The binder covered a mostly helical surface of an AraC family transcriptional regulator from Paenibacillaceae, whose sequence here may be a single domain. The surface combined short stretches of helix with their adjoining loops, one of them rich in tyrosine.

Target sequence: MAFFQDFLTQSAALFQHKKAESDHITSFVFDYVNRHFGSDLSLDIVSAKLNITGAYLSTYFKEKTGTTFTDYINSVRMSKAMELLKDTDLKIQDIAQLVGYYNVASFNRVFKKHSGLTPSEFRRTGSSTD

Starting binder, an 83-residue minibinder: NNKKKNGNLKETITKKDLKEIFDRLVKRAEKKGIKPETVEEQEKIEDEVEEIMKDMGFPEYILEDKLNSVGHIMLEMYKKYAQ

The predicted pose of the binder on its target:
């Protein structure tokens, strides 16, 4: 009962958040990150394309979207990594590189924070459960 | 006003900063017995780099933005050092 009502309230907040995403800066970041997640991404690179400072971009993006610039990038990269882990037999280190991490250790750290599992564990449990 | 109130925070990473991060990494990793051979050990090295950057006063948004690249540099340098 209370959980279901809380879920509906959170869903309404999500719609309002999506409307905030339509501003020029956040729309550019969303589009750019989704098109370039496998490449080098940083505040310096993206803020330069917007003609603003990295510090300004960081603050603006967090205030408008509720998530940090880097958390957004990692979220996009993790979604793509999960697809590759389930849909391919690519090596973990190759997936890490394809989704924009310099080395597999960095990828593993972010993946564990995101999913609670190592990439190998995620691949195995996904195969064994459904 | 207003970006200047962050004047004591490290908003850029210099070559001097990279050397300091590495020097601190060596000390911490040797004390803890962390080798750079396995992925699990390399994850611990990145954990140490993150802690060092926090201790050096890098704000969270710089740390988040740069840890992937700085962590990689530190790992590659430590692999050579630990040989």
């Amino acid at each position: 009962m209370a959980f279901f009502q809380d879920f509906l309230t959170q869903s309404a907040a999500l719609f309002q958040h999506k409307k905030a995403e339509s501003d020029h800066i956040t729309s550019f970041v969303f589009d750019y990150v989704n098109r370039h997640f496998g490449s080098d991404l940083s505040l310096d690179i993206v803020s330069a394309k917007l003609n603003i400072t990295g510090a300004y971009l960081s603050t603006y993006f967090k205030e408008k979207t509720g998530t940090t610039f880097t958390d957004y990038i990692n979220s996009v990269r993790m979604s793509k990594a999960m697809e590759l882990l389930k849909d391919t037999d690519l090596k973990i280190q190759d997936i890490a590189q394809l989704v924009g991490y310099y080395n597999v250790a960095s990828f593993n750290r972010v993946f564990k924070k995101h999913s609670g599992l190592t990439p190998s564990e995620f691949r195995r449990t996904g195969s064994s459960t459904d | 006003n207003n970006k200047k109130k962050n004047g004591n925070l490290k908003e850029t990473i210099t070559k001097k900063d990279l050397k300091e991060i590495f020097d601190r990494l060596v000390k911490r990793a040797e004390k803890k017995g962390i080798k750079p051979e396995t992925v699990e050990e390399q994850e611990k090295i990145e954990d140490e780099v993150e802690e060092i950057m926090k201790d050096m006063g890098f704000p969270e948004y710089i740390l988040e933005d740069k840890l992937n690249s700085v962590g990689h540099i530190m790992l590659e340098m430590y692999k050579k050092y630990a040989q």

Every structure and binding outcome here came from computation, and none was measured. Each variant was built on the best design so far, called the template, and compared with it. At the start, the binder's second helix lay against the target from V104 to K112. Its third helix reached across target residues S42 to D44, A55, S58, T68, T70 and the loop from G100 to N103.

With K66E/L67M applied to the binder, predicted binding went down sharply. In the third helix, K66 had formed a salt bridge with target D44, while L67 had only grazed target R109. Reversing the charge beside an aspartate plausibly turned attraction into repulsion. The variant could not be placed reliably on the target, and the two substitutions were not tested separately.

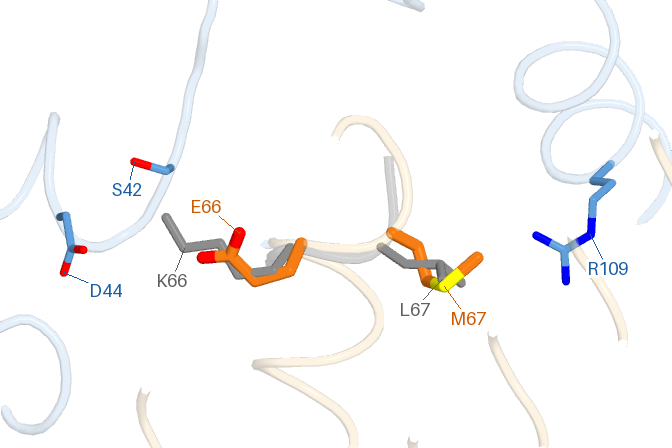
K66E/L67M near target S42, D44 and R109, with old side chains in gray, new ones in orange and target residues in blue. Here and below, any dashes link polar atoms that lie close in one sampled model; the text counts only contacts that most of the models share.

Versus the template, K3I/L67F was probably the weaker binder. Loop position 3 made no lasting contact either way. F67 rested against target R109, but binder E46 lost its salt bridge to that arginine and its hydrogen bond to the target S106 backbone, while binder N68 left target Y101. The ring may have disturbed its neighbours more than new contacts elsewhere could repay.

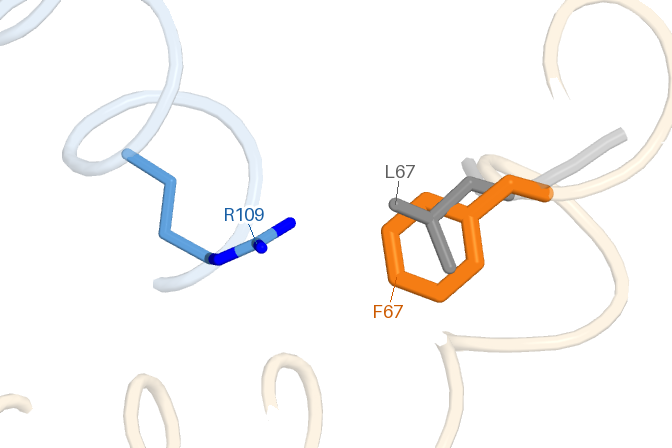
L67F beside target R109.

The computed binding call for V39G/D65V was a large loss. V39, in the second helix, had touched target V104. D65, in the third, had sat against target S42 and L43 and hydrogen-bonded to the L43 backbone. Glycine removes a side chain and tends to loosen helices, while valine cannot supply that hydrogen bond. No dependable complex emerged to distinguish these explanations.

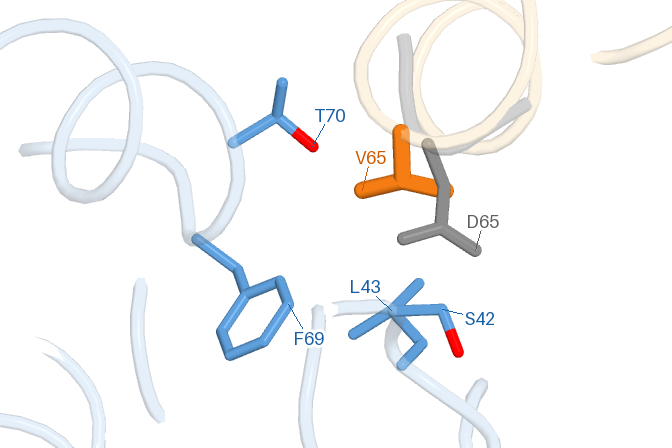
D65V overlaid on the template's pose, near target S42, L43, F69 and T70.

The modelled effect of V39M/D65F on target engagement was a steep reduction. Larger hydrophobic residues at the same positions again left the binding geometry unresolved. Both replacements for D65 lacked a polar side chain, suggesting that its bond to the target backbone mattered, although V39 had changed each time too.

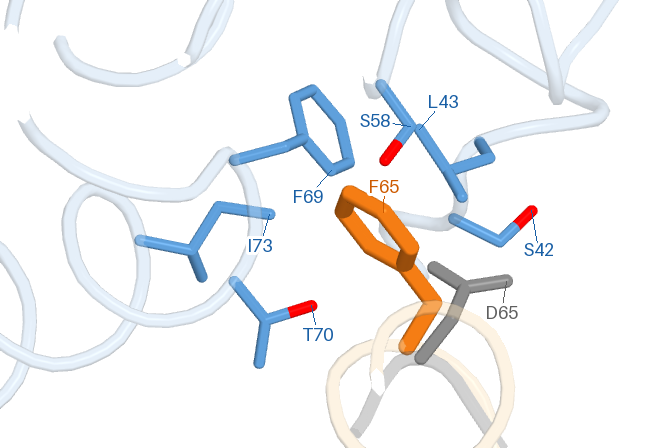
D65F overlaid on the template's pose, near target S42, L43, S58 and F69.

Bearing E43D/D47L/D65T, the binder was predicted to bind far less strongly. In the second helix, E43 had lain along target A105, N108 and R109, with a hydrogen bond to N108 and a salt bridge to target K112. D47 had paired with R109. The variant shortened the first side chain, made the second nonpolar and replaced D65 again. Without a credible bound structure, the cost could not be apportioned.

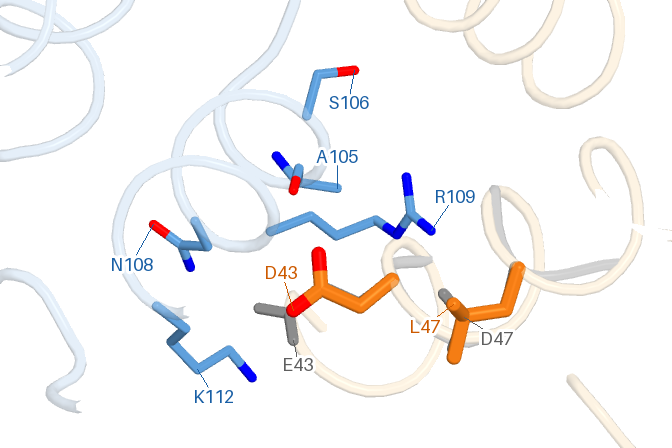
E43D/D47L overlaid on the template's pose, near target A105, N108, R109 and K112.

Looked at E43N/E64I next, and the predicted call was much reduced binding. E64, in the third helix, had hydrogen-bonded to target T68 and leaned on target T70. Isoleucine cannot make that bond, and asparagine at 43 may have been too short to cover the patch around target N108. The variant's placement was too uncertain to check either idea.

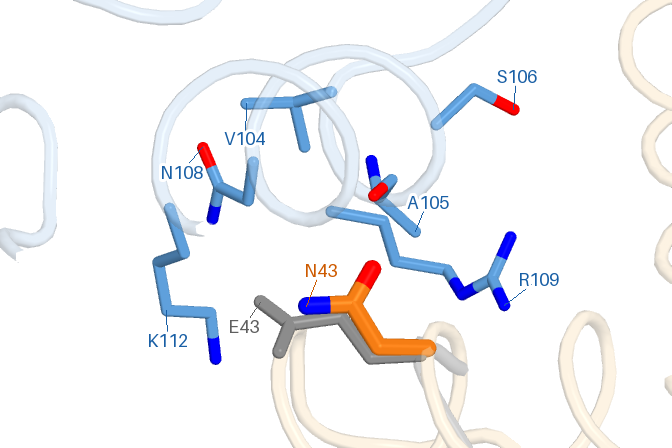
E43N overlaid on the template's pose, near target A105, N108, R109 and K112.

When D47M/E64R was applied, expected binding fell a long way. E64 had been close to the like-charged target D71, so arginine might have seemed a natural partner. Any such benefit went unseen, since no convincing complex formed in the prediction. Losing the salt bridge from D47 to target R109, or the fit against target T68 and T70, could have been responsible.

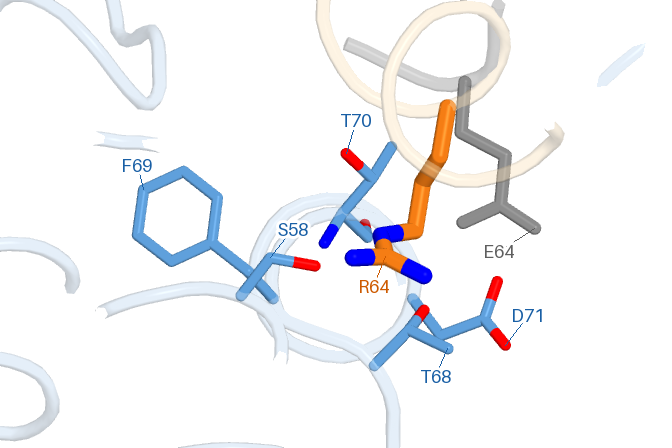
E64R overlaid on the template's pose, near target T68, T70 and D71.

Against the template, Q42N/D47N was probably a much weaker binder. Q42, in the second helix, had merely brushed target A105, while D47N kept the side chain's shape but removed the charge facing target R109. The lost charge seemed the likelier cause, though it was not isolated and the new contacts could not be established.

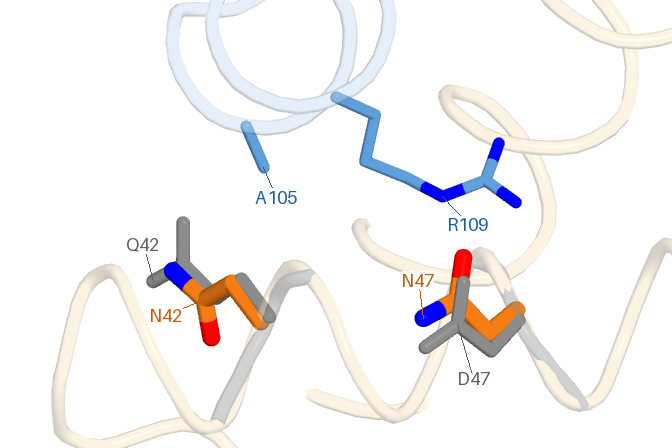
Q42N/D47N overlaid on the template's pose, near target A105 and R109.

For E46D/E64K, the predicted call was a heavy loss. From the second helix, E46 had hydrogen-bonded to the side chain and backbone of target S106 and formed a salt bridge with target R109. Aspartate keeps the charge but is a carbon shorter, and perhaps could not reach. Position 64 had also turned positive again, and no trustworthy arrangement was found.

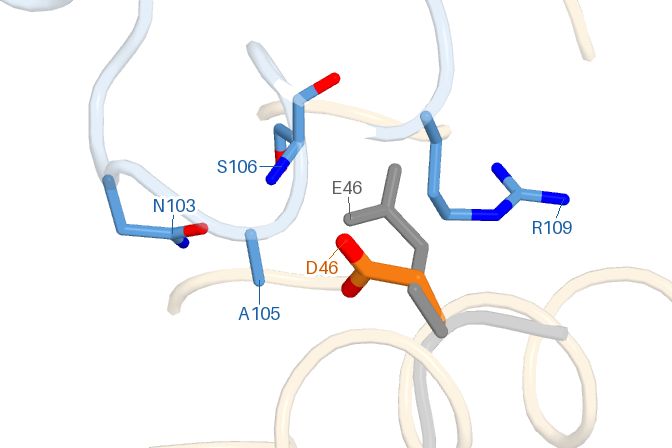
E46D overlaid on the template's pose, near target N103, S106 and R109.

Under D47N/E64Q/N68D, modelled target engagement was reduced. N47 held target R109 by a hydrogen bond in place of the salt bridge, and Q64 kept the bond to target T68. In the third helix, N68 had bonded to the backbone of target G100 and Y102 and nestled against Y101 and Y102, whereas D68 only skimmed that loop. Binder E46 also lost its bond to the target S106 backbone. The weakened contacts at 47 and 68 were the more plausible costs.

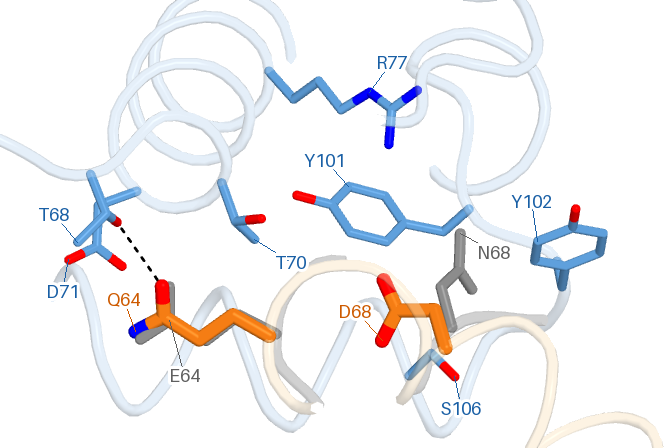
N68D and E64Q among target T68, T70, Y101 and Y102.

Carrying E43M/N68Q, the binder was expected to bind more strongly, and it became the template. M43 still lay along target A105, N108 and R109, without the hydrogen bond or salt bridge of E43. Q68 gave up the backbone bonds of N68 and rested on target Y101 and S106, while binder V39 shifted from target V104 to N108. Since polar contacts were lost, a better nonpolar fit of the long, flexible methionine was one possible explanation, but neither substitution could be credited alone.

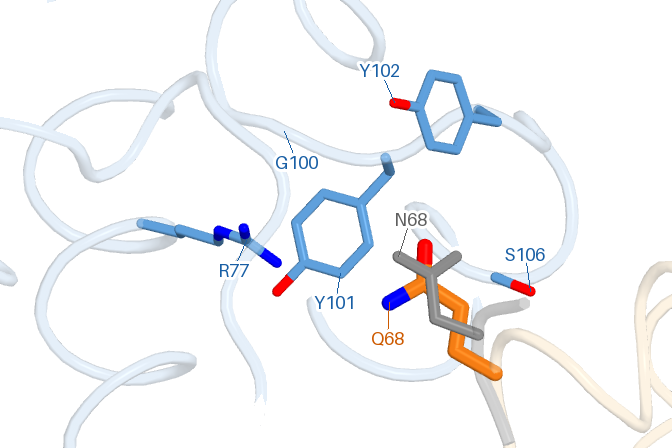
N68Q near target G100, Y101, Y102 and S106.

Looked at Q42Y/E46Y, for which the prediction was reduced binding. Y42 made fuller contact with target A105. Y46 stayed against target S106 and R109 and hydrogen-bonded to target N103, but lost the S106 hydrogen bond and the R109 salt bridge. The added aromatic surface apparently did not make up for the glutamate's polar fit.

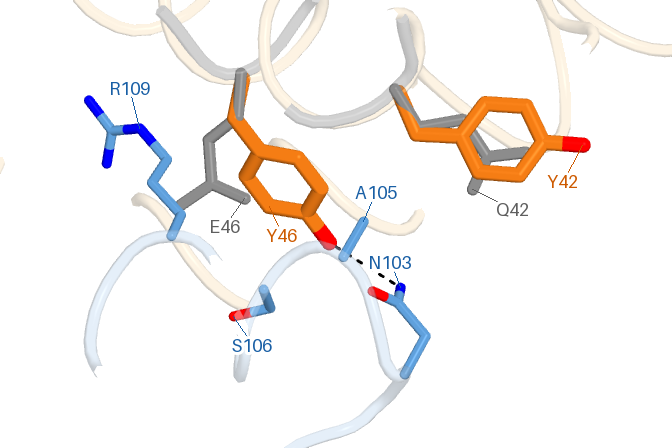
Q42Y/E46Y facing target N103, A105, S106 and R109.

With E46Q/L67I applied, predicted binding stayed about flat, and the template was kept. Q46 lost the salt bridge to target R109 but hydrogen-bonded to both the side chain and backbone of target S106. I67, like leucine, hardly met R109, and binder V39 regained target V104. Alongside the aspartate and tyrosine variants, this suggested that reach and bonding to S106 mattered more at 46 than charge.

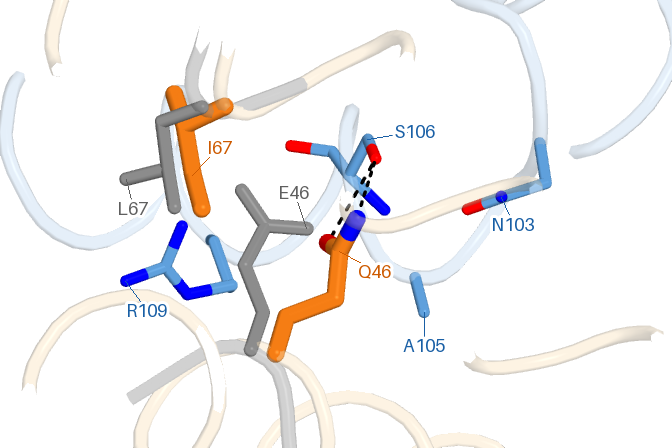
E46Q/L67I near target N103, A105, S106 and R109.

Compared with the template, S69L/M77K was probably the stronger binder, and it was carried forward. Both positions lie in the third helix. S69 had touched target Y102 at the start but no longer did so consistently, and L69 restored that contact. Leucine suits an aromatic face and favors helices, making it the likelier contributor. Position 77 stayed off the interface, though an indirect effect remained possible.

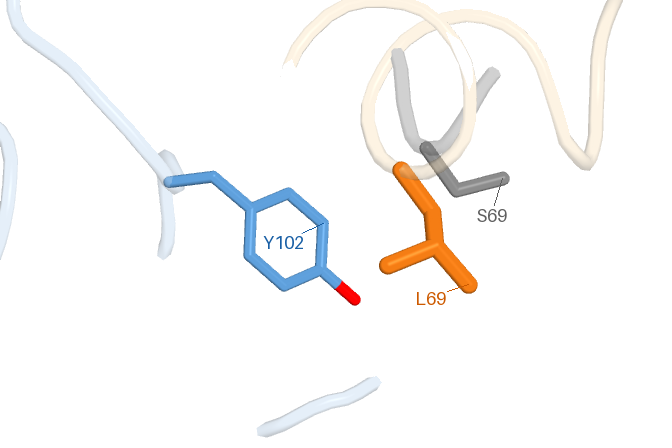
S69L beside target Y102.

The computed call for Y61E/H72N was essentially no change, so neither substitution was kept. In the third helix, Y61 had covered target L43, A55 and S58, while E61 reached only S58. N72 reproduced the histidine's contact with target Y102 and hydrogen bond to target N103. That mimicry could account for the tolerance at 72, but the contacts did not explain why losing the tyrosine cost so little.

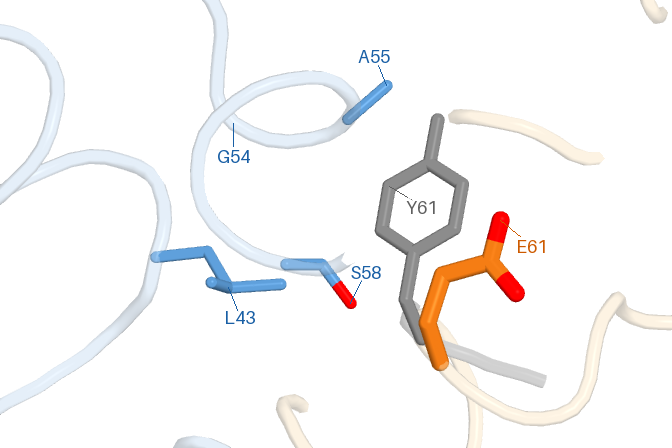
Y61E near target L43, G54, A55 and S58.

The expected effect of L69Y/H72F on target engagement was a reduction. Both new rings lay against target Y102, as the old side chains had, but F72 could not hydrogen-bond to target N103. Histidine and asparagine had each made that bond, so its loss was a reasonable explanation. The bulk of Y69 may also have contributed.

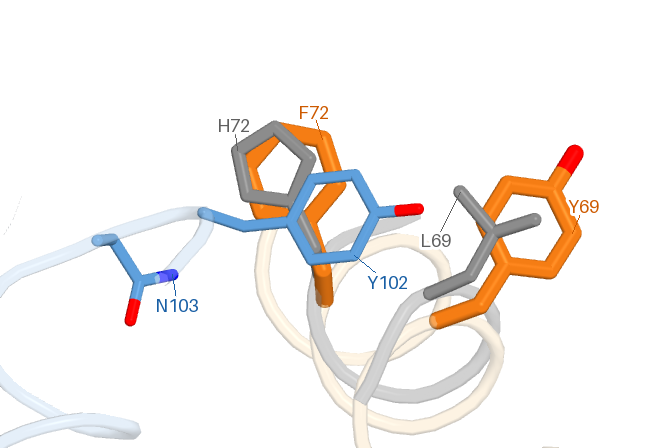
L69Y/H72F beside target Y102 and N103.

Bearing E41N/A82L, the binder was predicted to bind with roughly unchanged strength, and the template stood. Position 41 in the second helix and position 82 at the end of the third had no persistent contact with the target before or after, consistent with the flat result.

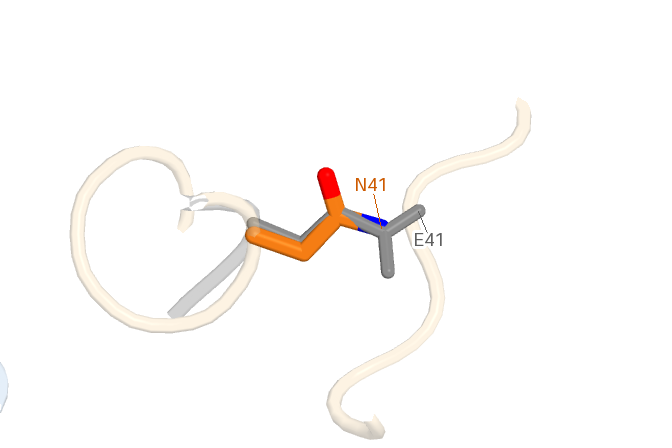
E41N, with no target residue close enough to be drawn.

Looked at E11M/M43Y, and the predicted call was greatly reduced binding. Loop residue E11 had been off the interface, whereas M43 had fitted along target A105, N108 and R109. The variant had no well-defined position on the target. A rigid ring may have been too bulky for a site that had accepted the long, flexible chains of glutamate and methionine.

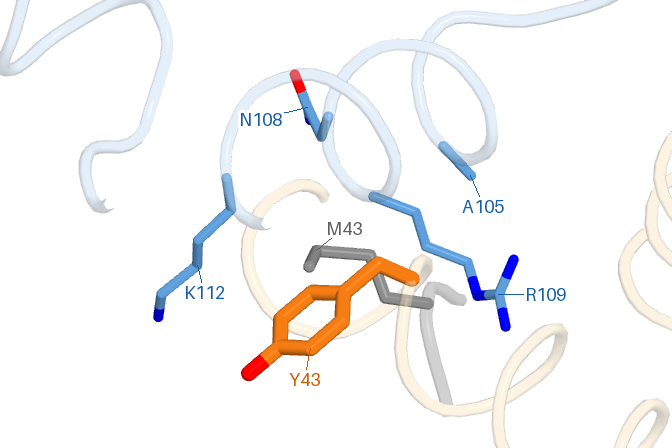
M43Y overlaid on the template's pose, near target A105, N108, R109 and K112.

When I13V/E64Q/A82L was applied, predicted binding went up, and the variant became the template. Loop position 13 and position 82 stayed clear of the target. Q64 kept the side-chain hydrogen bond to target T68 and contact with T68 and T70, though a backbone bond to T70 disappeared. Removing a negative charge near target D71 while preserving shape may have helped. E64Q was never tested alone, however, and its earlier predicted loss had come alongside D47N and N68D.

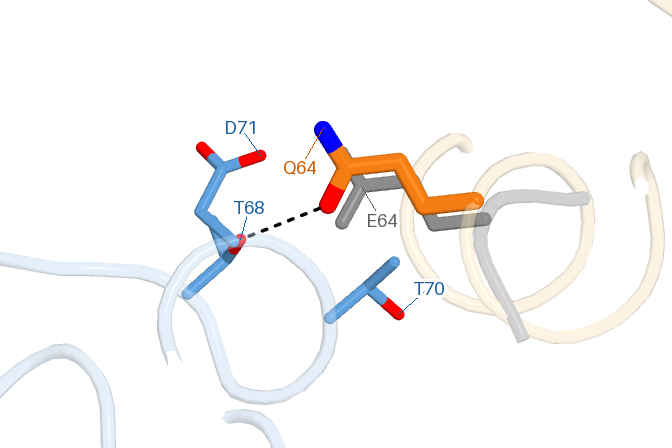
E64Q beside target T68, T70 and D71.

This last template was the best design overall, carrying I13V/E43M/E64Q/N68Q/S69L/M77K/A82L. It was predicted to bind far better than the start, with a confidently modelled interface.

Final binder: NNKKKNGNLKETVTKKDLKEIFDRLVKRAEKKGIKPETVEEQMKIEDEVEEIMKDMGFPEYILQDKLQLVGHIMLEKYKKYLQ

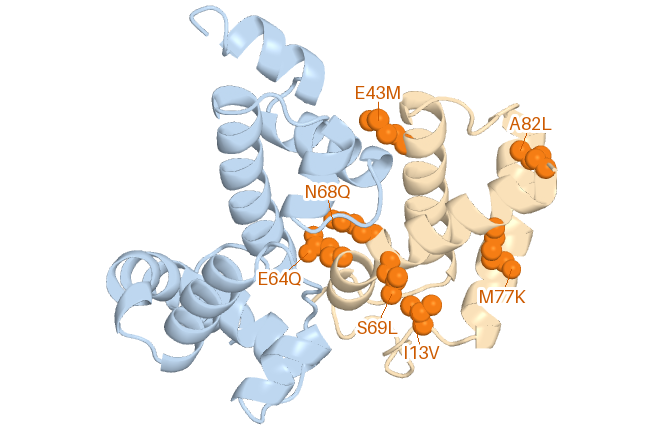
The final complex, with the target in pale blue, the binder in pale orange and side chains that differ from the start as orange spheres.

Although substitutions always came in groups, the predictions favored a consistent pattern. On the binder's second helix, they favored acidic D47 and E50 facing target R109, and glutamate or glutamine at 46 to hydrogen-bond with target S106. Beside these, V39 and a long, flexible M43 covered the target surface around A105 and N108.

On the third helix, they favored neutral, polar Q64 at target T68 and T70, D65 at the target L43 backbone, and positive K66 opposite target D44. The target's Y101 and Y102 were best served by Q68 and hydrophobic L69, with histidine or asparagine at 72 to bond with target N103. Binder Y61 added contact but appeared replaceable.

The predictions argued against shortening binder residues 43 or 46, removing the charge at 47, reversing it at 66, replacing D65, or making 64 positive or nonpolar. They also disfavored the variants that brought new aromatic rings to the interface, especially where a hydrogen bond was given up in exchange.